# A Minibinder on the Strand Edge of a DUF676 Protein

A histidine, able both to stack against rings and to form hydrogen bonds, sat at the end of a strand in our target, a DUF676 domain-containing protein from Shewanella. That strand and its neighbouring helices made up the site for a 70-residue minibinder. All structures and outcomes here were computed by a prediction model, and none was confirmed by experiment.

The target sequence, possibly a single domain: MKLALLLSIFLLSAASTHSFADECVVLLHGLGRSAASMEKLEDRLKDHGYVVANIDYPSRKMSIESLAKIAVVEGLETCTKATARQINFVTHSLGGILVRQYYTIPYKYQVSSETLSFFNSRHIDEEMVIPF

The starting binder: QSDEEFMEFMEDIMEDYLEDEEEEEDEDEEEEELFEIIRIDPEDRKLYLFRIRRGKKKGGKKLEWEEINL

This is the structural model for those sequences.
């Protein structure tokens, strides 16, 4: 009788702990896009063991300040409910602006002068729906 | 280190993504796709910022990052 073989099977099934379960990734899409545009990143991150909050927010409907409060908070709440100890934002374009707005981070960024003028104007001066 | 592991993983993902979408560059086109990674360290309350660019004309597709403290 091979008792050692049964112990090996039992030990293998007990080795399912992952440090990545403590980490959460919030995905924020860009202006005029949706959570669908981030699905490739979401799938790769989930397959690697991360908790993923792929947020769908109405990029064209609200001010930057209001969008930040909605999208970033929703992501943070998802991560907190999962008891994550590390929170990461992976963002495209406008999504990064929302995180910076939420945390009041000074930002210098080398983009086209047209894009920079657009973001600076919107960030500072207006509450509006942003067409893209 | 989990910070290094995450960033290496993200670099691999984004390099694959950028390489798969790499096309012949127009001489008049200087578009830059901008992805940012912001990590929050709850112990130190640190923010890390990394930029991911698709600027082939400017010497490659390397990740750039900077550290931001709150």
């Amino acid at each position: 009788m091979k008792l050692a073989l049964l112990l090996s099977i039992f030990l293998l099934s007990a080795a399912s702990t992952h440090s990545f379960a403590d980490e959460c990734v919030v995905l924020l899409h860009g202006l005029g896009r949706s959570a669908a545009s981030m699905e490739k990143l979401e799938d790769r991150l989930k397959d690697h063991g991360y908790v993923v909050a792929n947020i769908d927010y109405p990029s064209r409907k609200m001010s930057i300040e209001s969008l930040a409060k909605i999208a970033v908070v929703e992501g943070l709440e998802t991560c907190t409910k999962a008891t994550a100890r590390q929170i990461n934002f992976v963002t495209h374009s406008l999504g990064g602006i929302l995180v910076r707005q939420y945390y009041t981070i000074p930002y210098k960024y080398q983009v086209s002068s047209e894009t920079l003028s657009f973001f600076n104007s919107r960030h500072i001066d207006e509450e509006m729906v942003i067409p893209f | 280190q989990s910070d290094e592991e995450f960033m290496e993983f993200m670099e691999d993902i984004m390099e694959d993504y950028l390489e798969d979408e790499e096309e012949e560059e127009d001489e008049d086109e200087e578009e830059e796709e901008l992805f940012e990674i912001i990590r929050i360290d709850p112990e130190d309350r640190k923010l890390y910022l990394f930029r991911i660019r698709r600027g082939k004309k400017k010497g490659g597709k390397k990740l750039e990052w900077e550290e931001i403290n709150l």

The binder paired its first strand with the target's and laid its first helix alongside. Each step made several mutations in the best binder so far, the parent, and these were carried forward only if the prediction improved.

## The strand's end and the helix face

We began with binder Glu25 to Asp and Ile40 to Pro. Glu25 had no steady target contact, while Ile40 made backbone hydrogen bonds to target Gln86 and Ile87 and rested on Phe89 and Tyr103. The modelled interaction got stronger, and both mutations entered the parent. Asp25 stayed clear of the target. Pro40 kept the packing and the Gln86 bond but, lacking an amide hydrogen, lost the Ile87 bond. Binder Leu70 also reached target Tyr103. Proline may have steadied the strand's end, though its effect was not isolated.

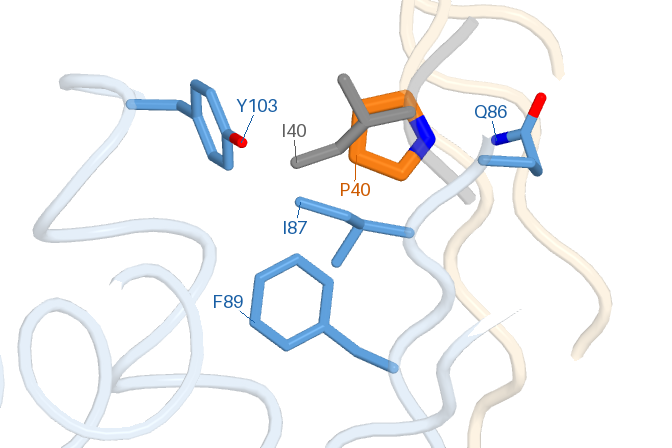
Ile40 to Pro beside target Gln86, Ile87, Phe89 and Tyr103, with the old side chain gray, the new one orange and target residues blue. Each close-up shows one of several predicted models, with close polar atoms joined by dashes; the description keeps to bonds found in a majority of the models.

Next came Met7 to Phe, Ile13 to Val and Arg53 to Tyr. Only Ile13 had touched the target, at Arg44. This made the modelled interaction much stronger, and all three were carried forward. Val13 merely grazed target Leu41, Arg44 and Leu45, and the other two made no steady contact, so the contacts did not explain the gain.

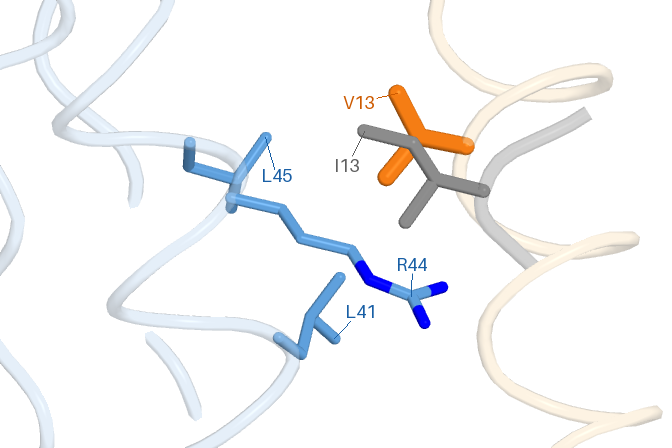
Ile13 to Val, with target Leu41, Arg44 and Leu45.

## The paired strand

The following step combined Glu24 to Asp and Asp28 to Ser, both in a loop free of the target, with Phe35 to Lys, whose ring had lain against target His92. The modelled interaction became much weaker. Lys35 still leaned on His92 and hydrogen-bonded to it, but binder Gln1, Glu33 and Ile38 lost target Tyr50, Arg33 and Phe89, respectively. A flexible chain may have been a poorer brace than a ring.

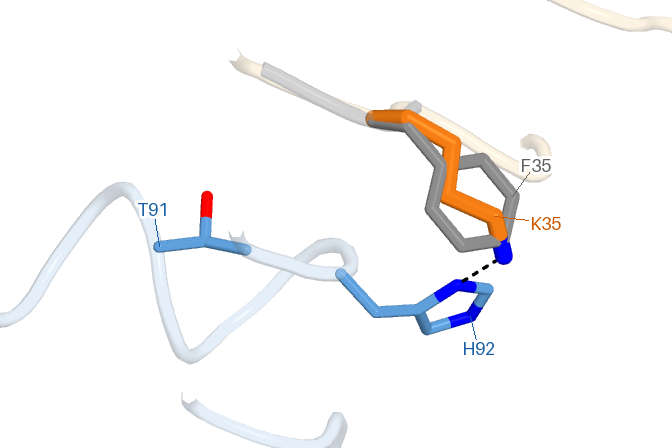
Phe35 to Lys, with target Thr91 and His92.

Phe35 to Lys was then paired with Ile38 to Phe. Phe35 had covered target His92; Ile38 had paired its backbone with target Phe89 and nestled against that residue and Val99. The result was a weaker modelled interaction. Lys35 hydrogen-bonded to His92, and Phe38 spread onto target Thr91, Gly96 and Arg100, yet the salt bridge to target Arg33 disappeared. The added bulk perhaps nudged the strand.

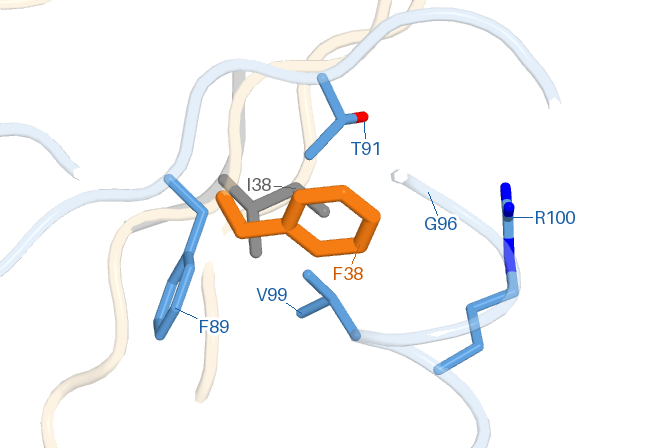
Ile38 to Phe, with target Phe89, Thr91, Gly96, Val99 and Arg100.

## The helix and the binder's N-terminus

On the helix, we changed Asp20 to Gln and Glu21 to Val. In this parent, Asp20 formed a salt bridge with target Arg44, and Glu21 brushed target Ser37. The modelled interaction held about level, and the parent stayed. Gln20 only skimmed target Lys40, and Val21 had no steady partner. The bridge seemed dispensable, unless the valine made up for it.

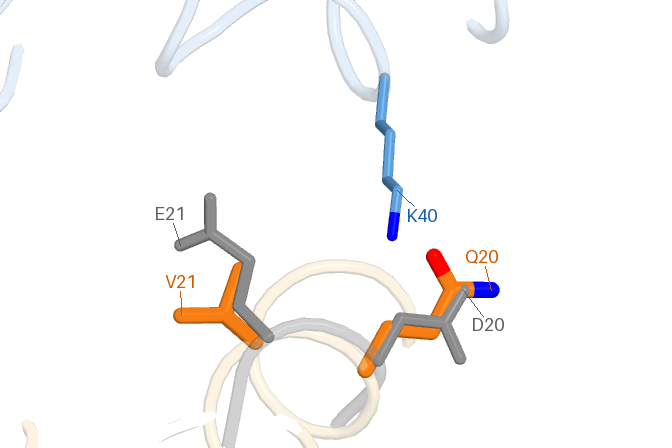
Asp20 to Gln and Glu21 to Val near target Lys40, with the old binder overlaid on the new pose.

Asp20 to Gln returned with Gln1 to Met, replacing the partners of target Arg44 and Tyr50, respectively. Here the modelled interaction weakened. Met1 lay against target Phe20, and Gln20 made only glancing contacts. Given the previous step, suspicion fell on the lost Tyr50 hydrogen bond, which methionine's side chain could not replace.

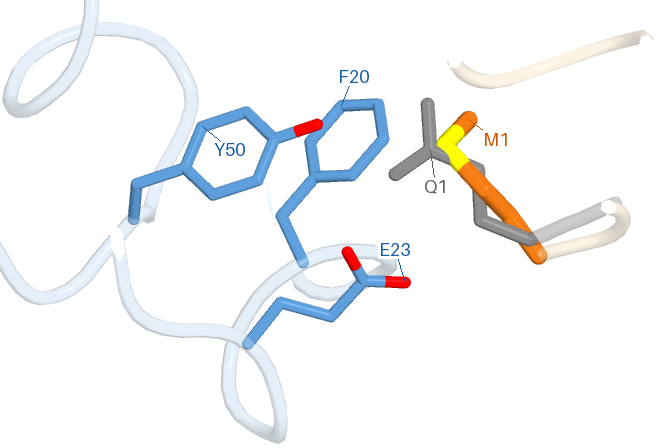
Gln1 to Met, with target Phe20, Glu23 and Tyr50.

Then came Asp16 to Gln, Tyr17 to Arg and Arg45 to Phe. Asp16 had grazed target Arg44, and Arg45 had no steady contact. Tyr17 had hydrogen-bonded to the backbone of target Ser37 while covering Lys40 and Leu41. The modelled interaction weakened sharply. In a shifted pose, Gln16 bonded to Arg44 and Phe45 found target Tyr103, while Arg17 kept the Ser37 bond but lost the packing. A cation probably suited this spot, between target Lys40 and Arg44, less well than a ring.

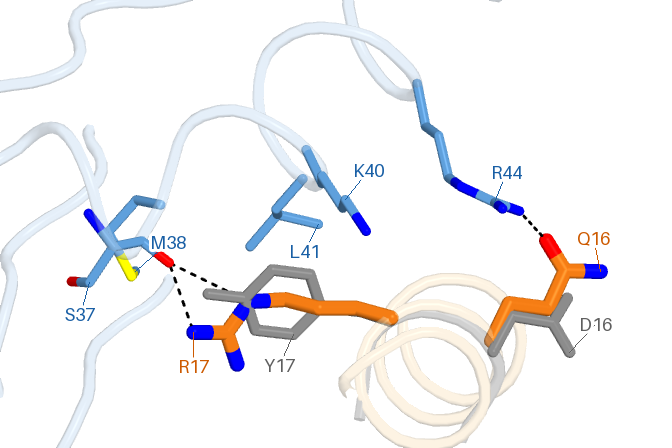
Tyr17 to Arg and Asp16 to Gln, with target Ser37, Met38, Lys40, Leu41 and Arg44.

## Across helix and strand

Another step joined Asp16 to Glu, Asp20 to Gln and Phe35 to Lys. The aspartates had respectively brushed and bridged to target Arg44, and Phe35 had rested on target His92. A much weaker modelled interaction followed. Glu16 took over the salt bridge and Lys35 stayed against His92, but binder Gln1 lost target Tyr50. Lys35, shared with earlier setbacks, was a plausible cause.

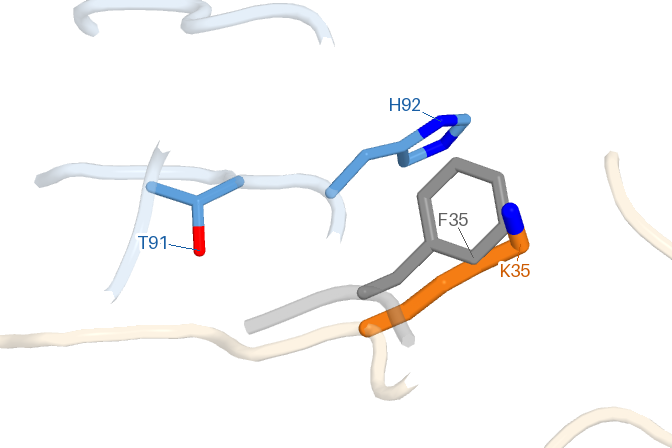
Phe35 to Lys near target Thr91 and His92, with the old binder overlaid on the new pose.

We turned to Phe6 to Met and Glu43 to Arg. Phe6 had sat against target Tyr50 and Asn88, while Glu43 had no steady partner. The modelled interaction came out weaker. Arg43 remained free, Met6 kept only Asn88, and binder Gln1 also let go of Tyr50. An aromatic neighbour may have held that tyrosine better.

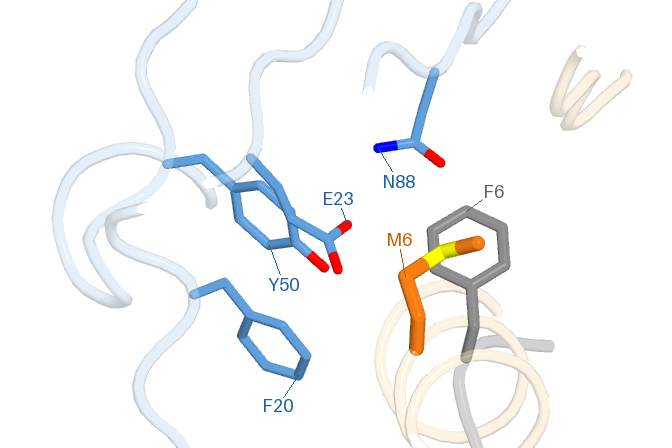
Phe6 to Met, with target Phe20, Glu23, Tyr50 and Asn88.

Asp12 to Lys, at a position without steady contact, then accompanied Phe35 to Lys and Ile38 to Phe, whose originals touched target His92 and the Phe89–Val99 patch. These left the modelled interaction weaker. Lys12 found no partner, Lys35 bonded to His92, and Phe38 widened its footprint as the Arg33 bridge broke. The strand pair had behaved similarly before, so Lys12 probably mattered little.

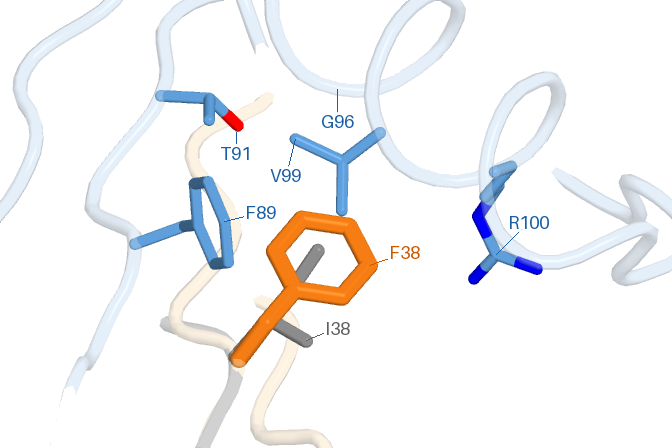
Ile38 to Phe near target Phe89, Thr91, Gly96, Val99 and Arg100, with the old binder overlaid on the new pose.

The next mutations were Met14 to Tyr and Tyr17 to Phe. Met14 had lain on target Leu41 and Val90, and Tyr17 on target Lys40 and Leu41, with a hydrogen bond to Ser37. The modelled interaction got far weaker. The pose shifted, leaving Tyr14 without steady contact and Phe17 against target His92. Tyrosine may have been too bulky for methionine's place, and phenylalanine lacked a hydroxyl for Ser37.

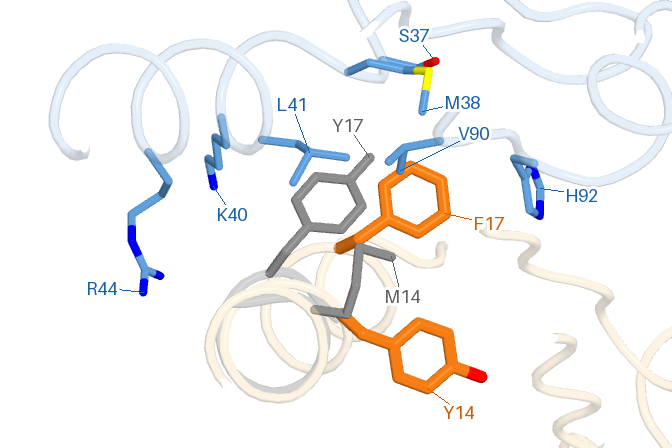
Tyr17 to Phe and Met14 to Tyr, with target Ser37, Met38, Lys40, Leu41, Arg44, Val90 and His92.

We then combined Gln1 to Met, Asp20 to Gln and Ile38 to Phe. The originals had engaged target Tyr50, Arg44 and the Phe89–Val99 patch, respectively. The modelled interaction lost strength. Met1 moved onto target Phe20 and Glu23, Gln20 made little contact, and Phe38 spread out, again with loss of the Arg33 bridge. The first two mutations had fared similarly by themselves, so the ring's extra contacts apparently offered no rescue.

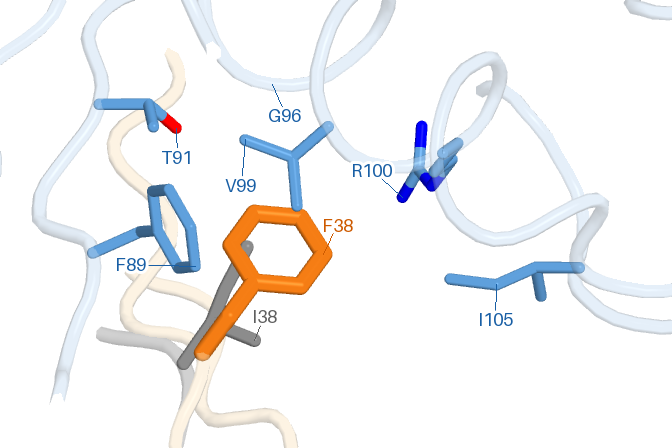
Ile38 to Phe near target Phe89, Thr91, Gly96, Val99, Arg100 and Ile105, with the old binder overlaid on the new pose.

## The sheet and its neighbours

Glu33 to Phe replaced the salt-bridge partner of target Arg33, while Ile68 to Asp altered a third-strand residue with no steady target contact. The modelled interaction grew weaker. Phe33 only brushed target His92, and Asp68 stayed clear. As the pose shifted, binder Met14 and Ile37 left target Val90. Either the lost charge pair or an aspartate unsettling the binder's sheet could have been responsible.

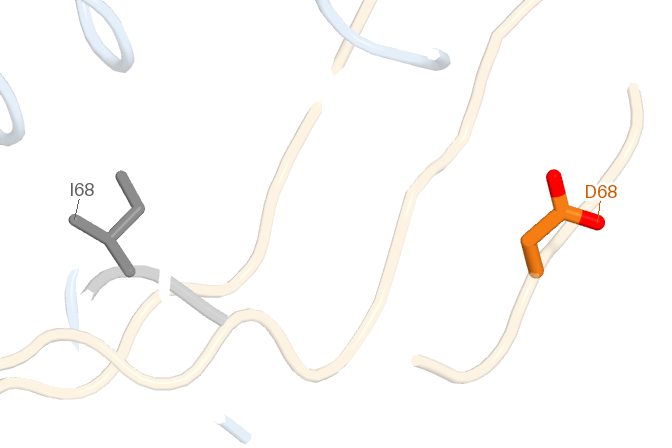
Ile68 to Asp, with the old binder overlaid on the new pose and no target residue near enough to draw.

Next were Phe35 to Leu and Ile37 to Arg, where the originals had rested on target His92 and Val90. The modelled interaction fell off steeply. The binder adopted a different pose, with Leu35 grazing target Ser93 and Ile97, and Arg37 making no steady contact. Burying a charge against valine was likely too costly.

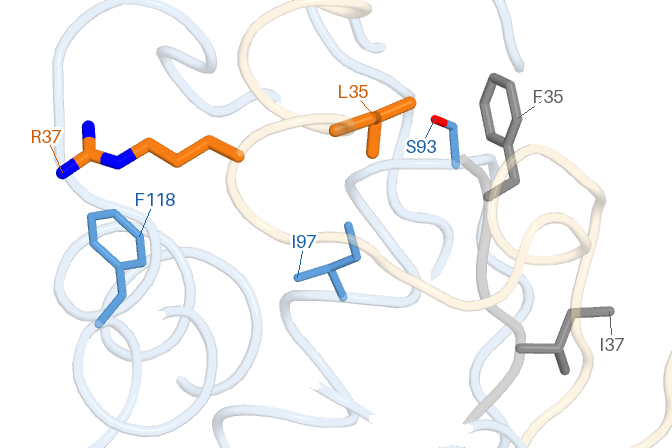
Ile37 to Arg and Phe35 to Leu, with target Ser93, Ile97 and Phe118 and the old binder overlaid on the new pose.

Gln1 to Asn, Met10 to Ala and Ile38 to Gly shortened side chains that had touched target Tyr50, Leu45 and the Phe89–Val99 patch, respectively. The modelled interaction was far weaker, and the binder could not be placed reliably enough to read its contacts. Lost hydrophobic surface and glycine's reluctance to form strands were plausible reasons.

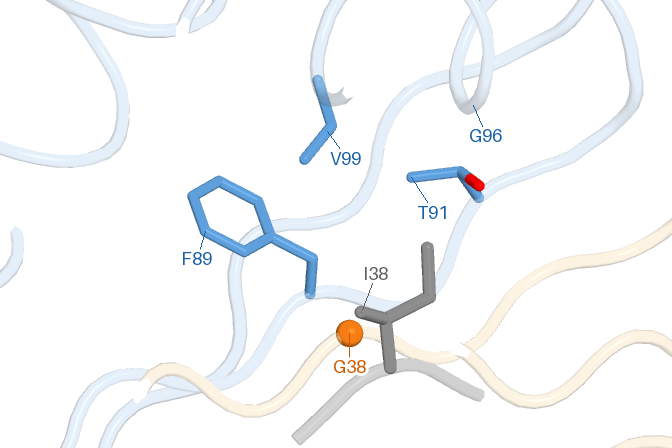
Ile38 to Gly, with target Phe89, Thr91, Gly96 and Val99.

We also tried Gln1 to Leu, Leu34 to Lys and Phe35 to Ile. Gln1 had bonded to target Tyr50, Leu34 had paired its backbone with target Ser93, and Phe35 had covered target His92. Together they weakened the modelled interaction. Leu1 settled on target Phe20, and Ile35 stayed on His92. Lys34 kept its backbone bond but approached target Arg100, where repulsion may have added to the cost of losing the Tyr50 bond.

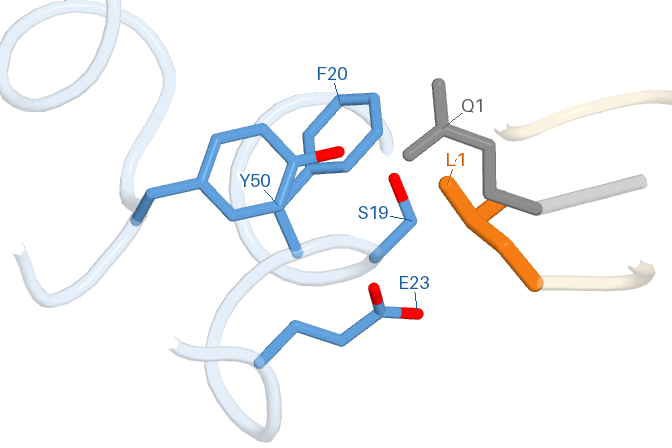
Gln1 to Leu, with target Ser19, Phe20, Glu23 and Tyr50.

Phe6 to Tyr came with Ile37 to Gln. Phe6 had touched target Tyr50 and Asn88, and Ile37 target Val90. The modelled interaction turned much weaker. Tyr6 kept both partners, although binder Gln1 lost Tyr50, and Gln37 left Val90 and just skimmed target Phe89. As with arginine, a polar side chain seemed ill suited to that greasy spot.

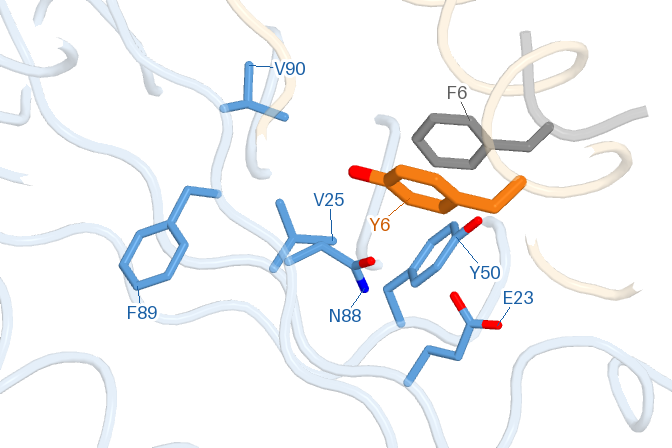
Phe6 to Tyr, with target Glu23, Val25, Tyr50, Asn88, Phe89 and Val90.

Then we made Phe35 to Tyr and Ile38 to Leu, again at the residues facing target His92 and the Phe89–Val99 patch. The modelled interaction was essentially unchanged, so the parent stood. Both replacements kept their predecessors' contacts, presumably because one remained aromatic and the other aliphatic and similar in size.

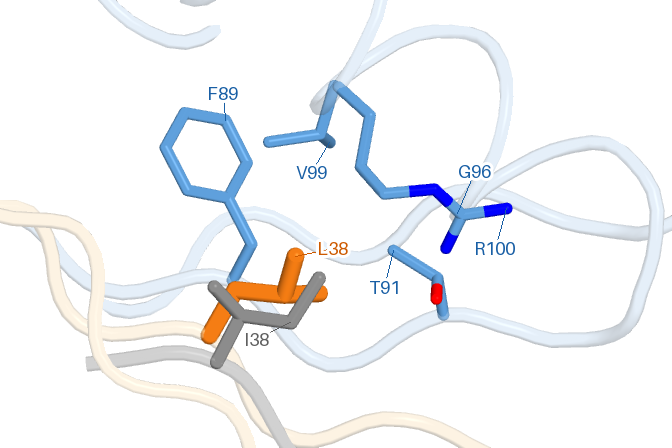
Ile38 to Leu, with target Phe89, Thr91, Gly96, Val99 and Arg100.

## What the site asked for

The best binder came from the second step and carried Phe7, Val13, Asp25, Pro40 and Tyr53. Its interface was confidently predicted, and its modelled interaction was much stronger than the starting design's.

Its sequence: QSDEEFFEFMEDVMEDYLEDEEEEDDEDEEEEELFEIIRPDPEDRKLYLFRIYRGKKKGGKKLEWEEINL

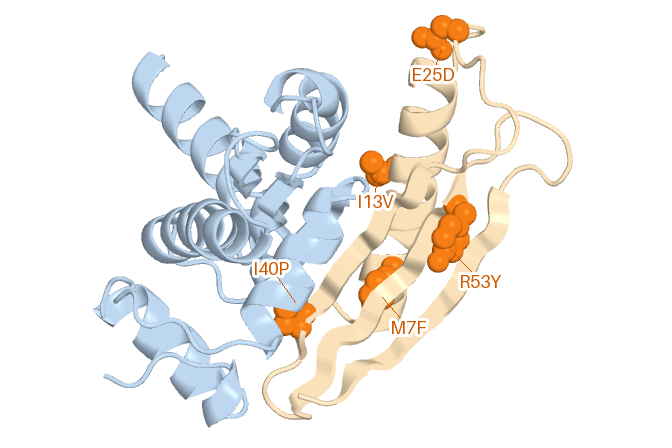
The final complex, with the target pale blue, the binder pale orange and side chains that differ from the start as orange spheres.

Because mutations came in groups, preferences at single positions remained inferences. The predictions favored a binder strand paired with the target's from Gln86 to Ser93. Along it, they favored an aromatic ring at binder position 35 for target His92, a hydrophobic residue at 37 for target Val90, and isoleucine or leucine at 38 for target Phe89 and Val99. Proline fitted at 40, beside target Tyr103. Binder Glu33, Glu36 and Arg39 complemented target Arg33, Arg100 and Glu23.

On the helix side, the predictions favored keeping binder Gln1 and Phe6 at target Tyr50, Met10 and Met14 on the target's Leu45, Leu41 and Val90, and Tyr17 for both its ring and its hydroxyl. The salt bridge from binder Asp20 looked negotiable. The changes to avoid, by these predictions, were polar residues at binder position 37, positive charges at 17, 34 or 35, a bulky ring at 14, and either glycine or phenylalanine at 38.